Side-chain recognition between a minibinder and a peptidase M15A domain protein

The target was Peptidase M15A C-terminal domain-containing protein.

Target sequence: MDKIKRIKLTANLYADEYIPRELYFKYQHKPHLLIGMLDRRLIMADQLLRDKFGPVTINNWIAGGDRQWSGIRTPDSSYYSFLSQHPWGRASDKIFRDATADEVRDYIAKNWQTLGITCIEANVDWVHSDTRWWTGNELLIVYP

Starting minibinder sequence: SIEEEIVAAFKKMSKEELAKVGRDLMVGGQLDVLDILHEFLMTLPYEEPQEVAESMWSLILNKDSL

Folding the sequences together gives this model.
Amino acid sequence: MDKIKRIKLTANLYADEYIPRELYFKYQHKPHLLIGMLDRRLIMADQLLRDKFGPVTINNWIAGGDRQWSGIRTPDSSYYSFLSQHPWGRASDKIFRDATADEVRDYIAKNWQTLGITCIEANVDWVHSDTRWWTGNELLIVYP
Amino acid sequence: SIEEEIVAAFKKMSKEELAKVGRDLMVGGQLDVLDILHEFLMTLPYEEPQEVAESMWSLILNKDSL
């Protein structure tokens, strides 16, 4: 059985970490379409956070884990909402091995313009950040 | 402005047309225009934004493998 080919996006991040299993397999033979579904600003911001805080988990289904909806979400997800940035390829939910969500959010709040992050969610155990179009002078903070 | 012209074009489109445009924008990585579409959809009556978004994803997921 052929091994699943991984599409490298950055030094530490792969397309499967942002794309659910079914969507990935549907388009795996045309990787430019998979890459095109992902906001480049999201990917670069997440790599900068990975450089700062160390190992991060987004999706892990390709390694046999249970997570497939931490990047792109389709209506097949029980977490799907059209109001979310996840279906639009601009959001990721991240768990850092070596930092708390609060530590990472504090760093984002101080550096959001350099990171290219425009929105985060407060008061959750993961780090949700997204790169939505935002022209305000302050980081947009959503309180779920 | 260019944003206003894009929104004016979206206003002329049917739900089916909006879903097809959304599919093309998503797959093509046209991020700024996709964001404008998302914001436009949120101005429509409650059921229509969800219907368009679900139709968009139906088109993306049901397309034959290439």

All structures and binding effects described here were inferred by computation, not observed in experiments.

1. The variant combining G28H, D32Q, W57L and L61E ranked worse than its parent, the starting design. Neither could be placed reliably on the target, so no contact explained the difference. Removing large hydrophobic groups from binder helix 4 may have contributed, but the mutations were not separated.

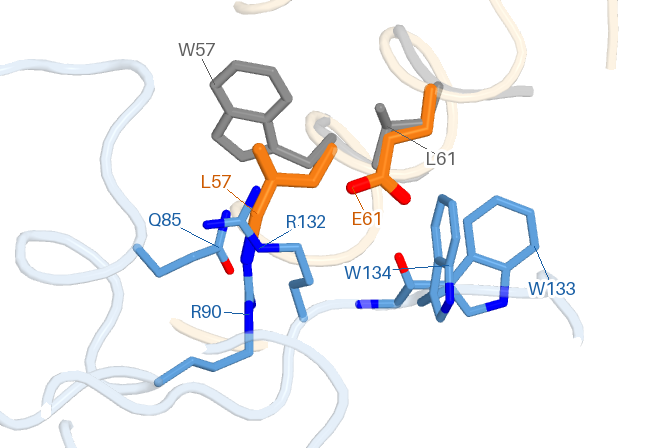
W57L and L61E near target Gln85, Arg90 and Trp133, with the parent laid onto the variant's pose, old side chains gray, new ones orange and target residues blue. Each close-up shows one of several predicted models, with close polar atoms joined by dashes; the discussion ignores those that don't recur across predictions.

2. L66I left the ranking about the same. It exchanged one aliphatic isomer for another at the binder's C-terminus, and the binding mode remained uncertain.

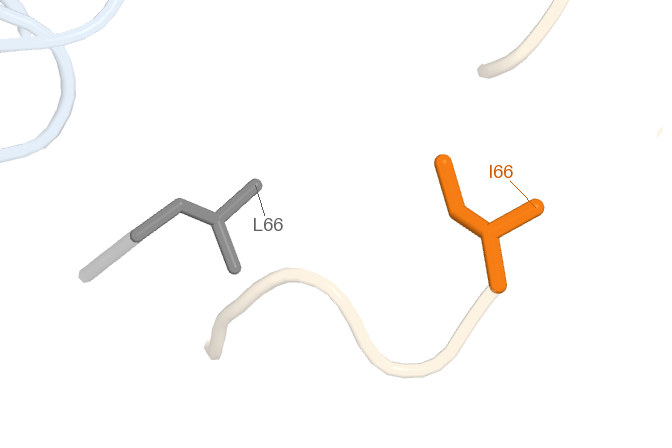
L66I, with the parent overlaid on the variant's pose and no target residue near enough to draw.

3. With M56S, computed binding went down. A long nonpolar side chain in binder helix 4 became short and polar, which could have cost packing or helix stability, although there was no dependable model of the complex to support either reading.

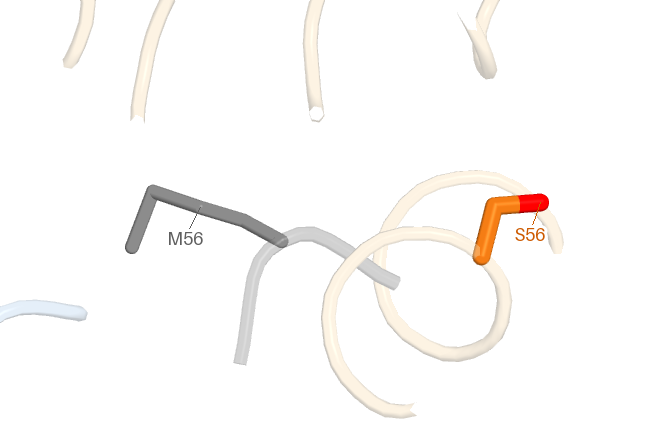
M56S, with the parent overlaid on the variant's pose and no target residue in range.

4. D32N was computed to be roughly neutral. The mutation removed a negative charge from binder helix 3, and the resulting amide found no consistent partner on the target.

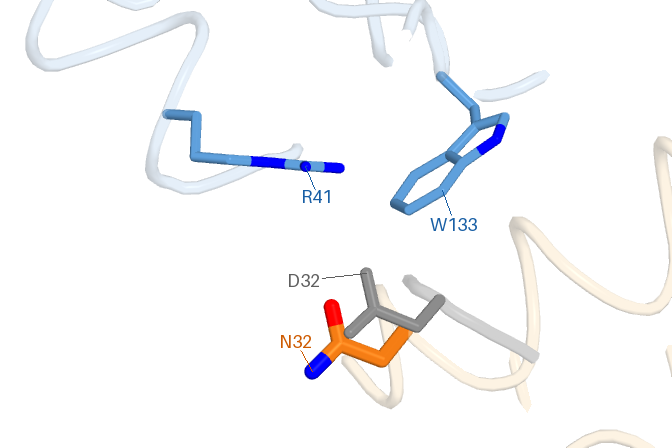
D32N beside target Arg41 and Trp133.

5. Together, D35L, P49F, I60W and L61Y were computed to be unfavorable. They replaced an acid in binder helix 3 with leucine and put aromatic rings along helix 4. The binder's placement stayed unresolved, leaving the cause open.

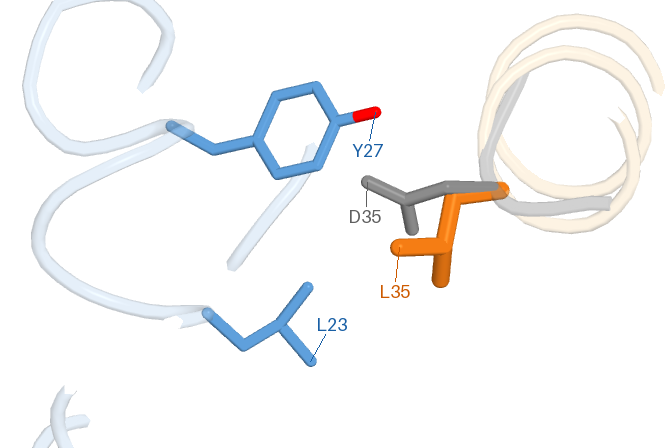
D35L near target Leu23 and Tyr27, with the parent overlaid on the variant's pose.

6. G28S made little difference to computed binding. Adding a small hydroxyl side chain to binder helix 2 did not settle how the proteins met.

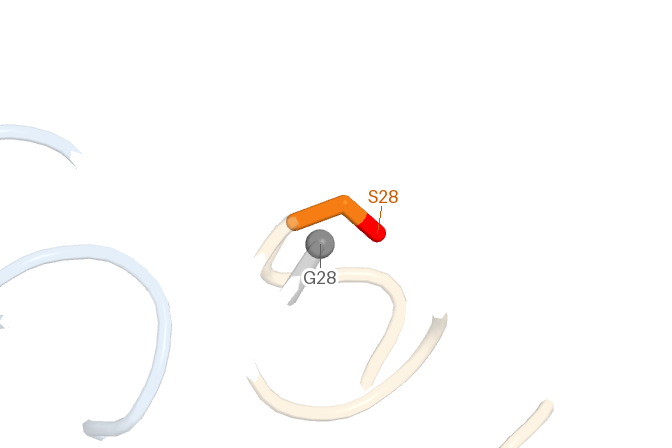
G28S, with no target residue close enough to show.

7. The N62Y variant ranked about level with the parent. From the binder's terminal loop, Tyr62 hydrogen-bonded to target Asp76, but such a bond may only replace bonds to water. The starting design remained the parent.

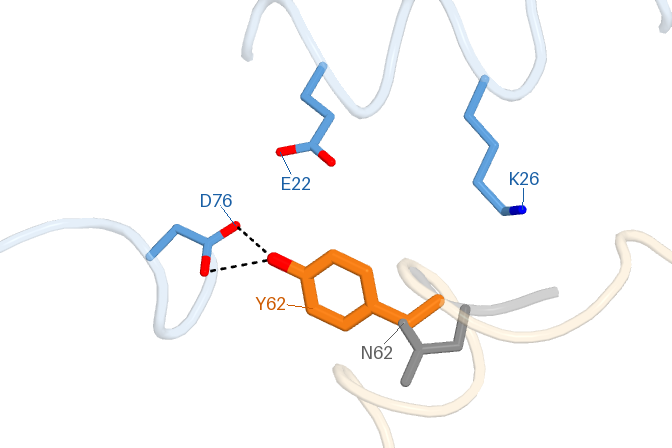
N62Y with target Glu22, Lys26 and Asp76.

8. P49G ranked far better, and this variant became the parent. Where the proline design had no reliable placement, the binder now adopted a defined one, with Gly49 of helix 4 just grazing target Phe82. So slight a contact suggested that the benefit came from removing proline, whose rigid ring may have distorted the helix or obstructed its approach.

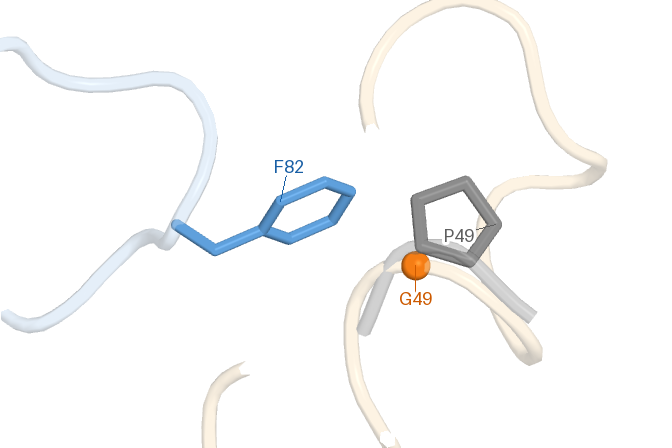
P49G next to target Phe82.

9. Computed binding went down with V27I, H38T, Y46F and K63D. In the parent, His38 of helix 3 hydrogen-bonded to target Trp88 and the Phe82 backbone. The shorter Thr38 still lay against Trp88 but bonded to target Arg90 instead. Binder Ile27 kept target Leu33 while losing Tyr27, and binder Asp63 lacked the former backbone bond to target Lys26. Binder Phe46 preserved the tyrosine's packing, making the other mutations likelier causes.

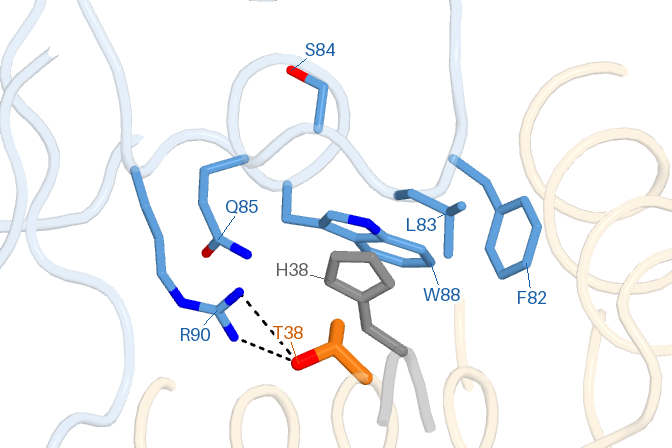
H38T among target Phe82, Trp88 and Arg90.

10. L66I, now made in the Gly49 parent, left computed binding essentially unchanged. Neither isomer engaged the target consistently, as expected of a tail outside the interface.

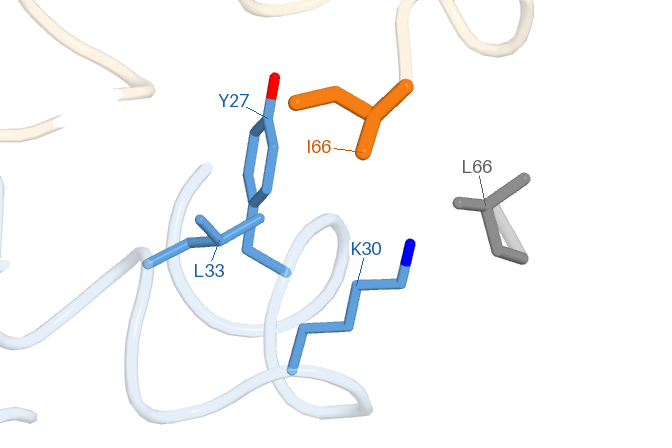
L66I near target Tyr27, Lys30 and Leu33, with the parent overlaid on the variant's pose.

11. H38W was computed to be strongly unfavorable. Binder Trp38 retained the bond to the target's Phe82 backbone and rested against Leu83 and Trp88, but lost histidine's hydrogen bond to Trp88. Along the same helix, binder Leu31 parted from target Met37 and Leu38. The indole was probably too large for this site and disturbed the seating of helix 3.

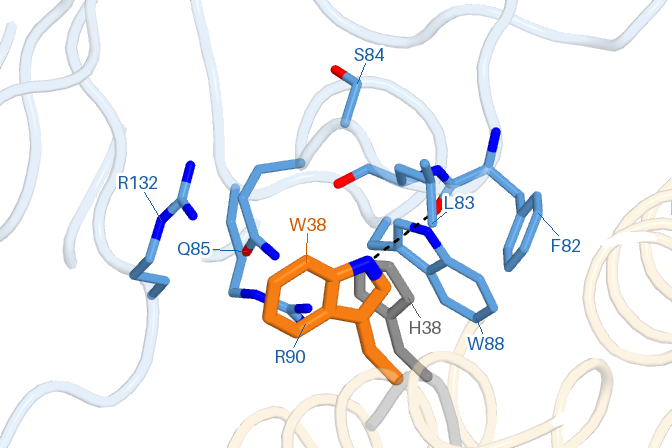
H38W among target Phe82, Leu83, Trp88 and Arg90.

12. The variant carrying M26V, D32N, M42R and L66A ranked far worse. The contacts explained little: binder Val26 still met target Met37, and binder Arg42 kept target Leu83 while adding a bond to its backbone, although binder Val27 lost target Tyr27. Binder positions 32 and 66 stayed marginal. Plausible costs were a charge beside a hydrophobic patch and a β-branched residue in helix 2, but neither was tested alone.

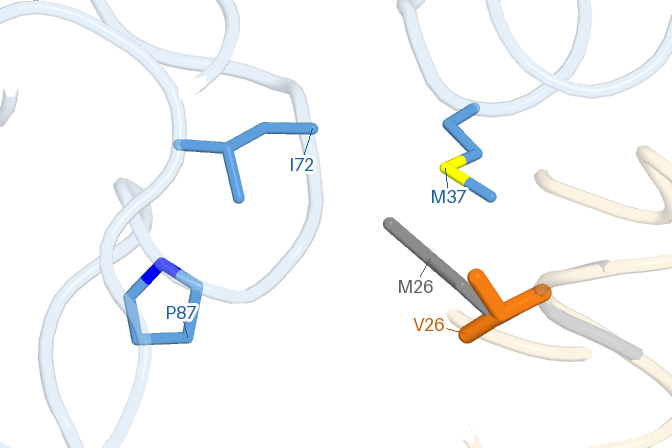
M26V with target Met37, Ile72 and Pro87.

13. With L31E, Y46L, A53W and I60L, computed binding went down sharply. In the parent, Leu31 had lain along target Met37 to Asp39, Tyr46 against target Phe82 and Leu83, Ala53 against target Phe82 and Trp88, and Ile60 against target Tyr27. The variant could no longer be positioned with confidence. Repulsion from target Asp39 or crowding by the new tryptophan may have been involved.

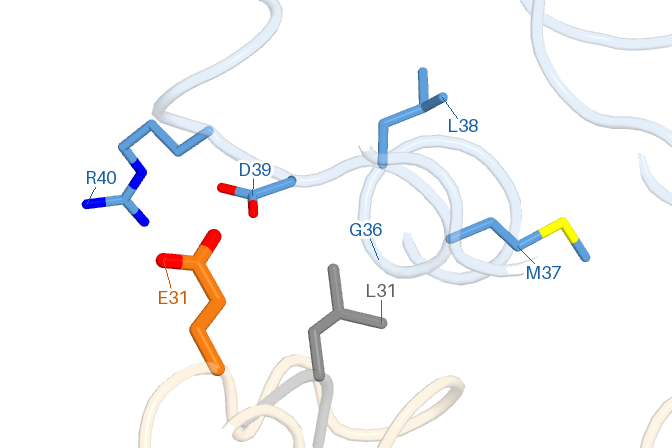
L31E beside the target segment from Gly36 to Arg40.

14. M26L, H38Q, F40Y and K63D were jointly computed to be unfavorable. Binder Gln38 stayed against target Trp88 without histidine's hydrogen bonds, and binder Asp63 again lacked the backbone bond to target Lys26. These losses may have outweighed gains such as binder Leu26 reaching target Trp88. Binder position 40 had no lasting target contact with either ring.

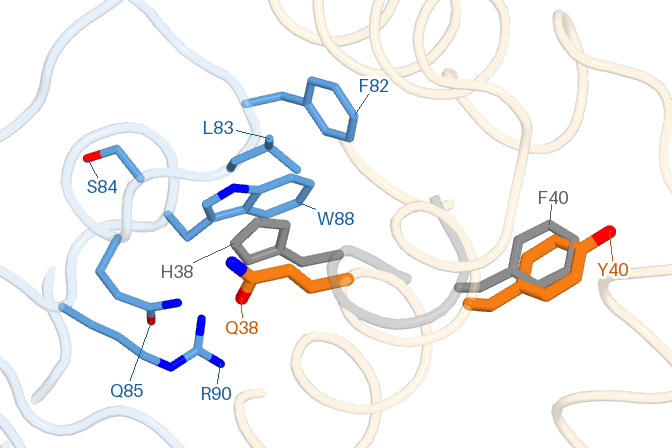
H38Q and F40Y with target Phe82, Gln85 and Trp88.

15. L61Y ranked worse than the parent. At the end of binder helix 4, tyrosine kept leucine's contacts with target Glu22, Leu23, Lys26 and Thr74 and added a hydrogen bond to Thr74. However, binder Val27 and Ile60 both lost their packing against target Tyr27, and binder Leu31 left target Met37. The larger ring apparently gained its bond at the expense of the surrounding fit.

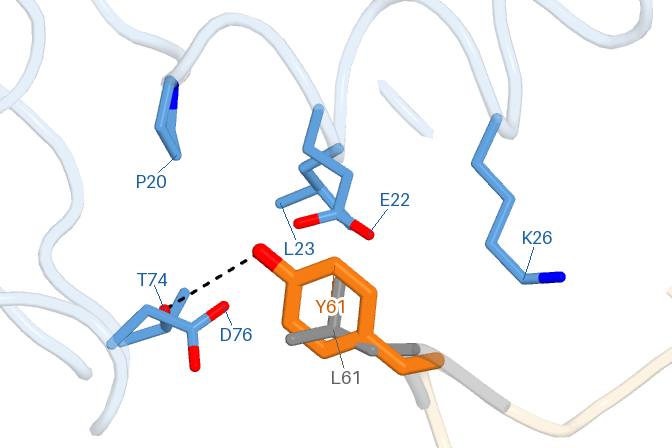
L61Y among target Glu22, Leu23, Lys26 and Thr74.

16. Computed binding went up with L31H, which joined Gly49 in the parent. Leucine, early in binder helix 3, had offered only nonpolar contact to target Met37, Leu38 and Asp39. Histidine still fitted against Leu38 and Asp39 while hydrogen-bonding to the target backbone at Gly36, Met37 and Asp39. Its imidazole probably suited this stretch by satisfying exposed peptide groups. Among other shifts, binder Trp57 gained a bond to the target's Pro87 backbone and binder Val27 lost target Tyr27, so that contact appeared dispensable.

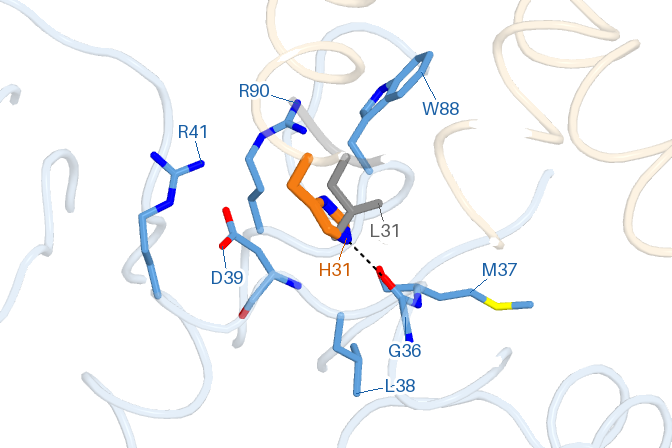
L31H with target Gly36, Met37, Leu38 and Asp39.

17. G49V was computed to be unfavorable. Valine made fuller contact with target Phe82 than glycine had, but binder His38 lost its bond to that residue's backbone and binder Ala53 lost target Trp88. Together with the proline comparison, this suggested that bulk at position 49 interfered with the fit around the target's aromatic loop.

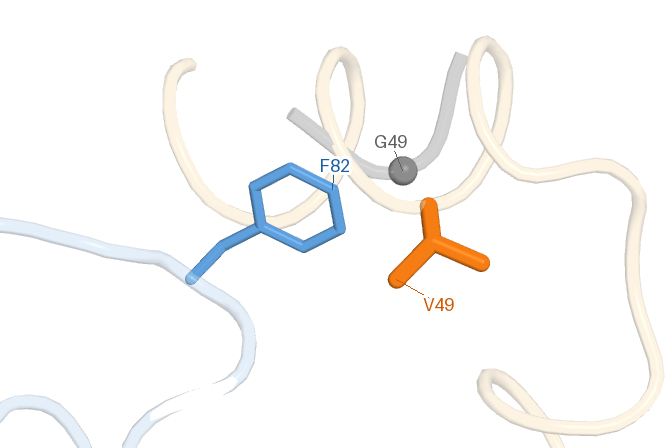
G49V next to target Phe82.

18. The combination of D35Q, H38Q, Y46K and L61Q ranked about the same as the parent and was not kept. Binder Gln35 gave up a salt bridge to target Arg90 and a bond to the Trp133 backbone, while binder Lys46 lost target Leu83. Binder Gln38 now bonded to the target backbone at Phe82 and Ser84, and binder Gln61 traded target Leu23 for hydrogen bonds to Thr74 and Asp76. The gains and losses may have cancelled.

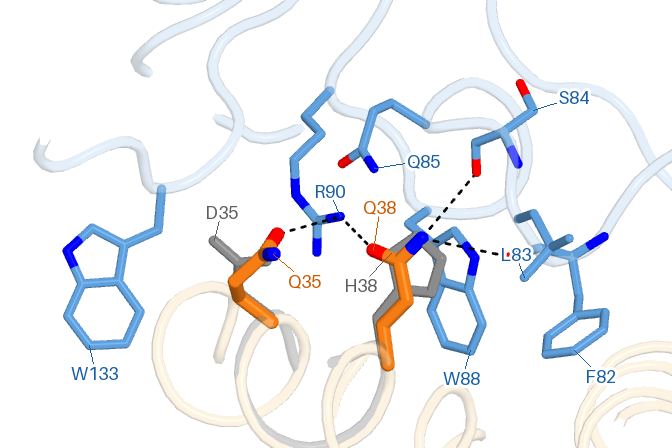
H38Q and D35Q with target Phe82, Ser84, Arg90 and Trp133.

19. The variant with L34S, E39R, Y46F and A53Q ranked better, and all four mutations were retained. In binder helix 4, Gln53 kept alanine's packing against target Phe82 and Trp88 and added hydrogen bonds to Tyr80 and Trp88, while Phe46 preserved the contacts of the binder's tyrosine. In helix 3, Ser34 stayed against target Trp88 and gained a bond to Arg90. Binder Arg39 reached target Trp133, which glutamate had not engaged. Adding polar bonds while keeping most of the packing was a plausible source of the gain, but no single mutation could be credited.

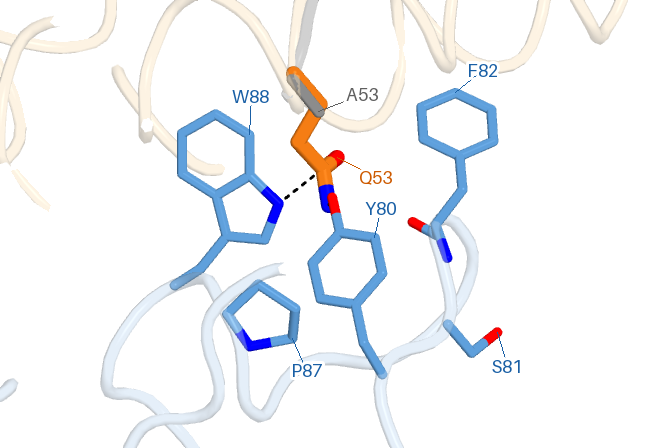
A53Q among target Tyr80, Phe82 and Trp88.

Variant 19 was the best design overall. It carried L31H, L34S, E39R, Y46F, P49G and A53Q, ranked far better than the start, and had a confidently predicted interface.

Final sequence: SIEEEIVAAFKKMSKEELAKVGRDLMVGGQHDVSDILHRFLMTLPFEEGQEVQESMWSLILNKDSL

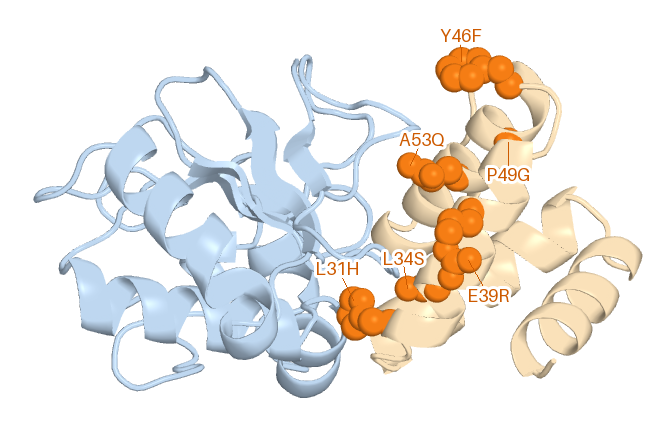
The final complex, with the target pale blue, the binder pale orange and side chains that differ from the start shown as orange spheres.

The predictions favored a binder that fitted closely around target Phe82, Leu83 and Trp88. In the final model, binder Leu37, Leu41, Met42, Phe46 and Met56 supplied the nonpolar cover for these residues. Binder Trp57 and Leu61 met the patch around target Leu23 and Thr74, while binder Met26, Val27 and Ile60 lay against target Met37, Leu33 and Tyr27, respectively. Salt bridges joined binder Asp32, Asp35 and Lys63 to target Arg41, Arg90 and Asp76, in that order, although their individual value was not established.

The clearest preferences came from single mutations in the binder: glycine at 49 to leave room beside target Phe82, histidine at 31 to bond with the target backbone, histidine over tryptophan at 38, and leucine over tyrosine at 61. Binder Ser34, Arg39, Phe46 and Gln53 were favored only as a group. The substitutions to avoid, by these predictions, were proline or valine at 49, tryptophan at 38, tyrosine at 61 and, on evidence from the starting design alone, serine at 56. Larger side chains that added a local contact tended to rank worse when the neighboring fit suffered.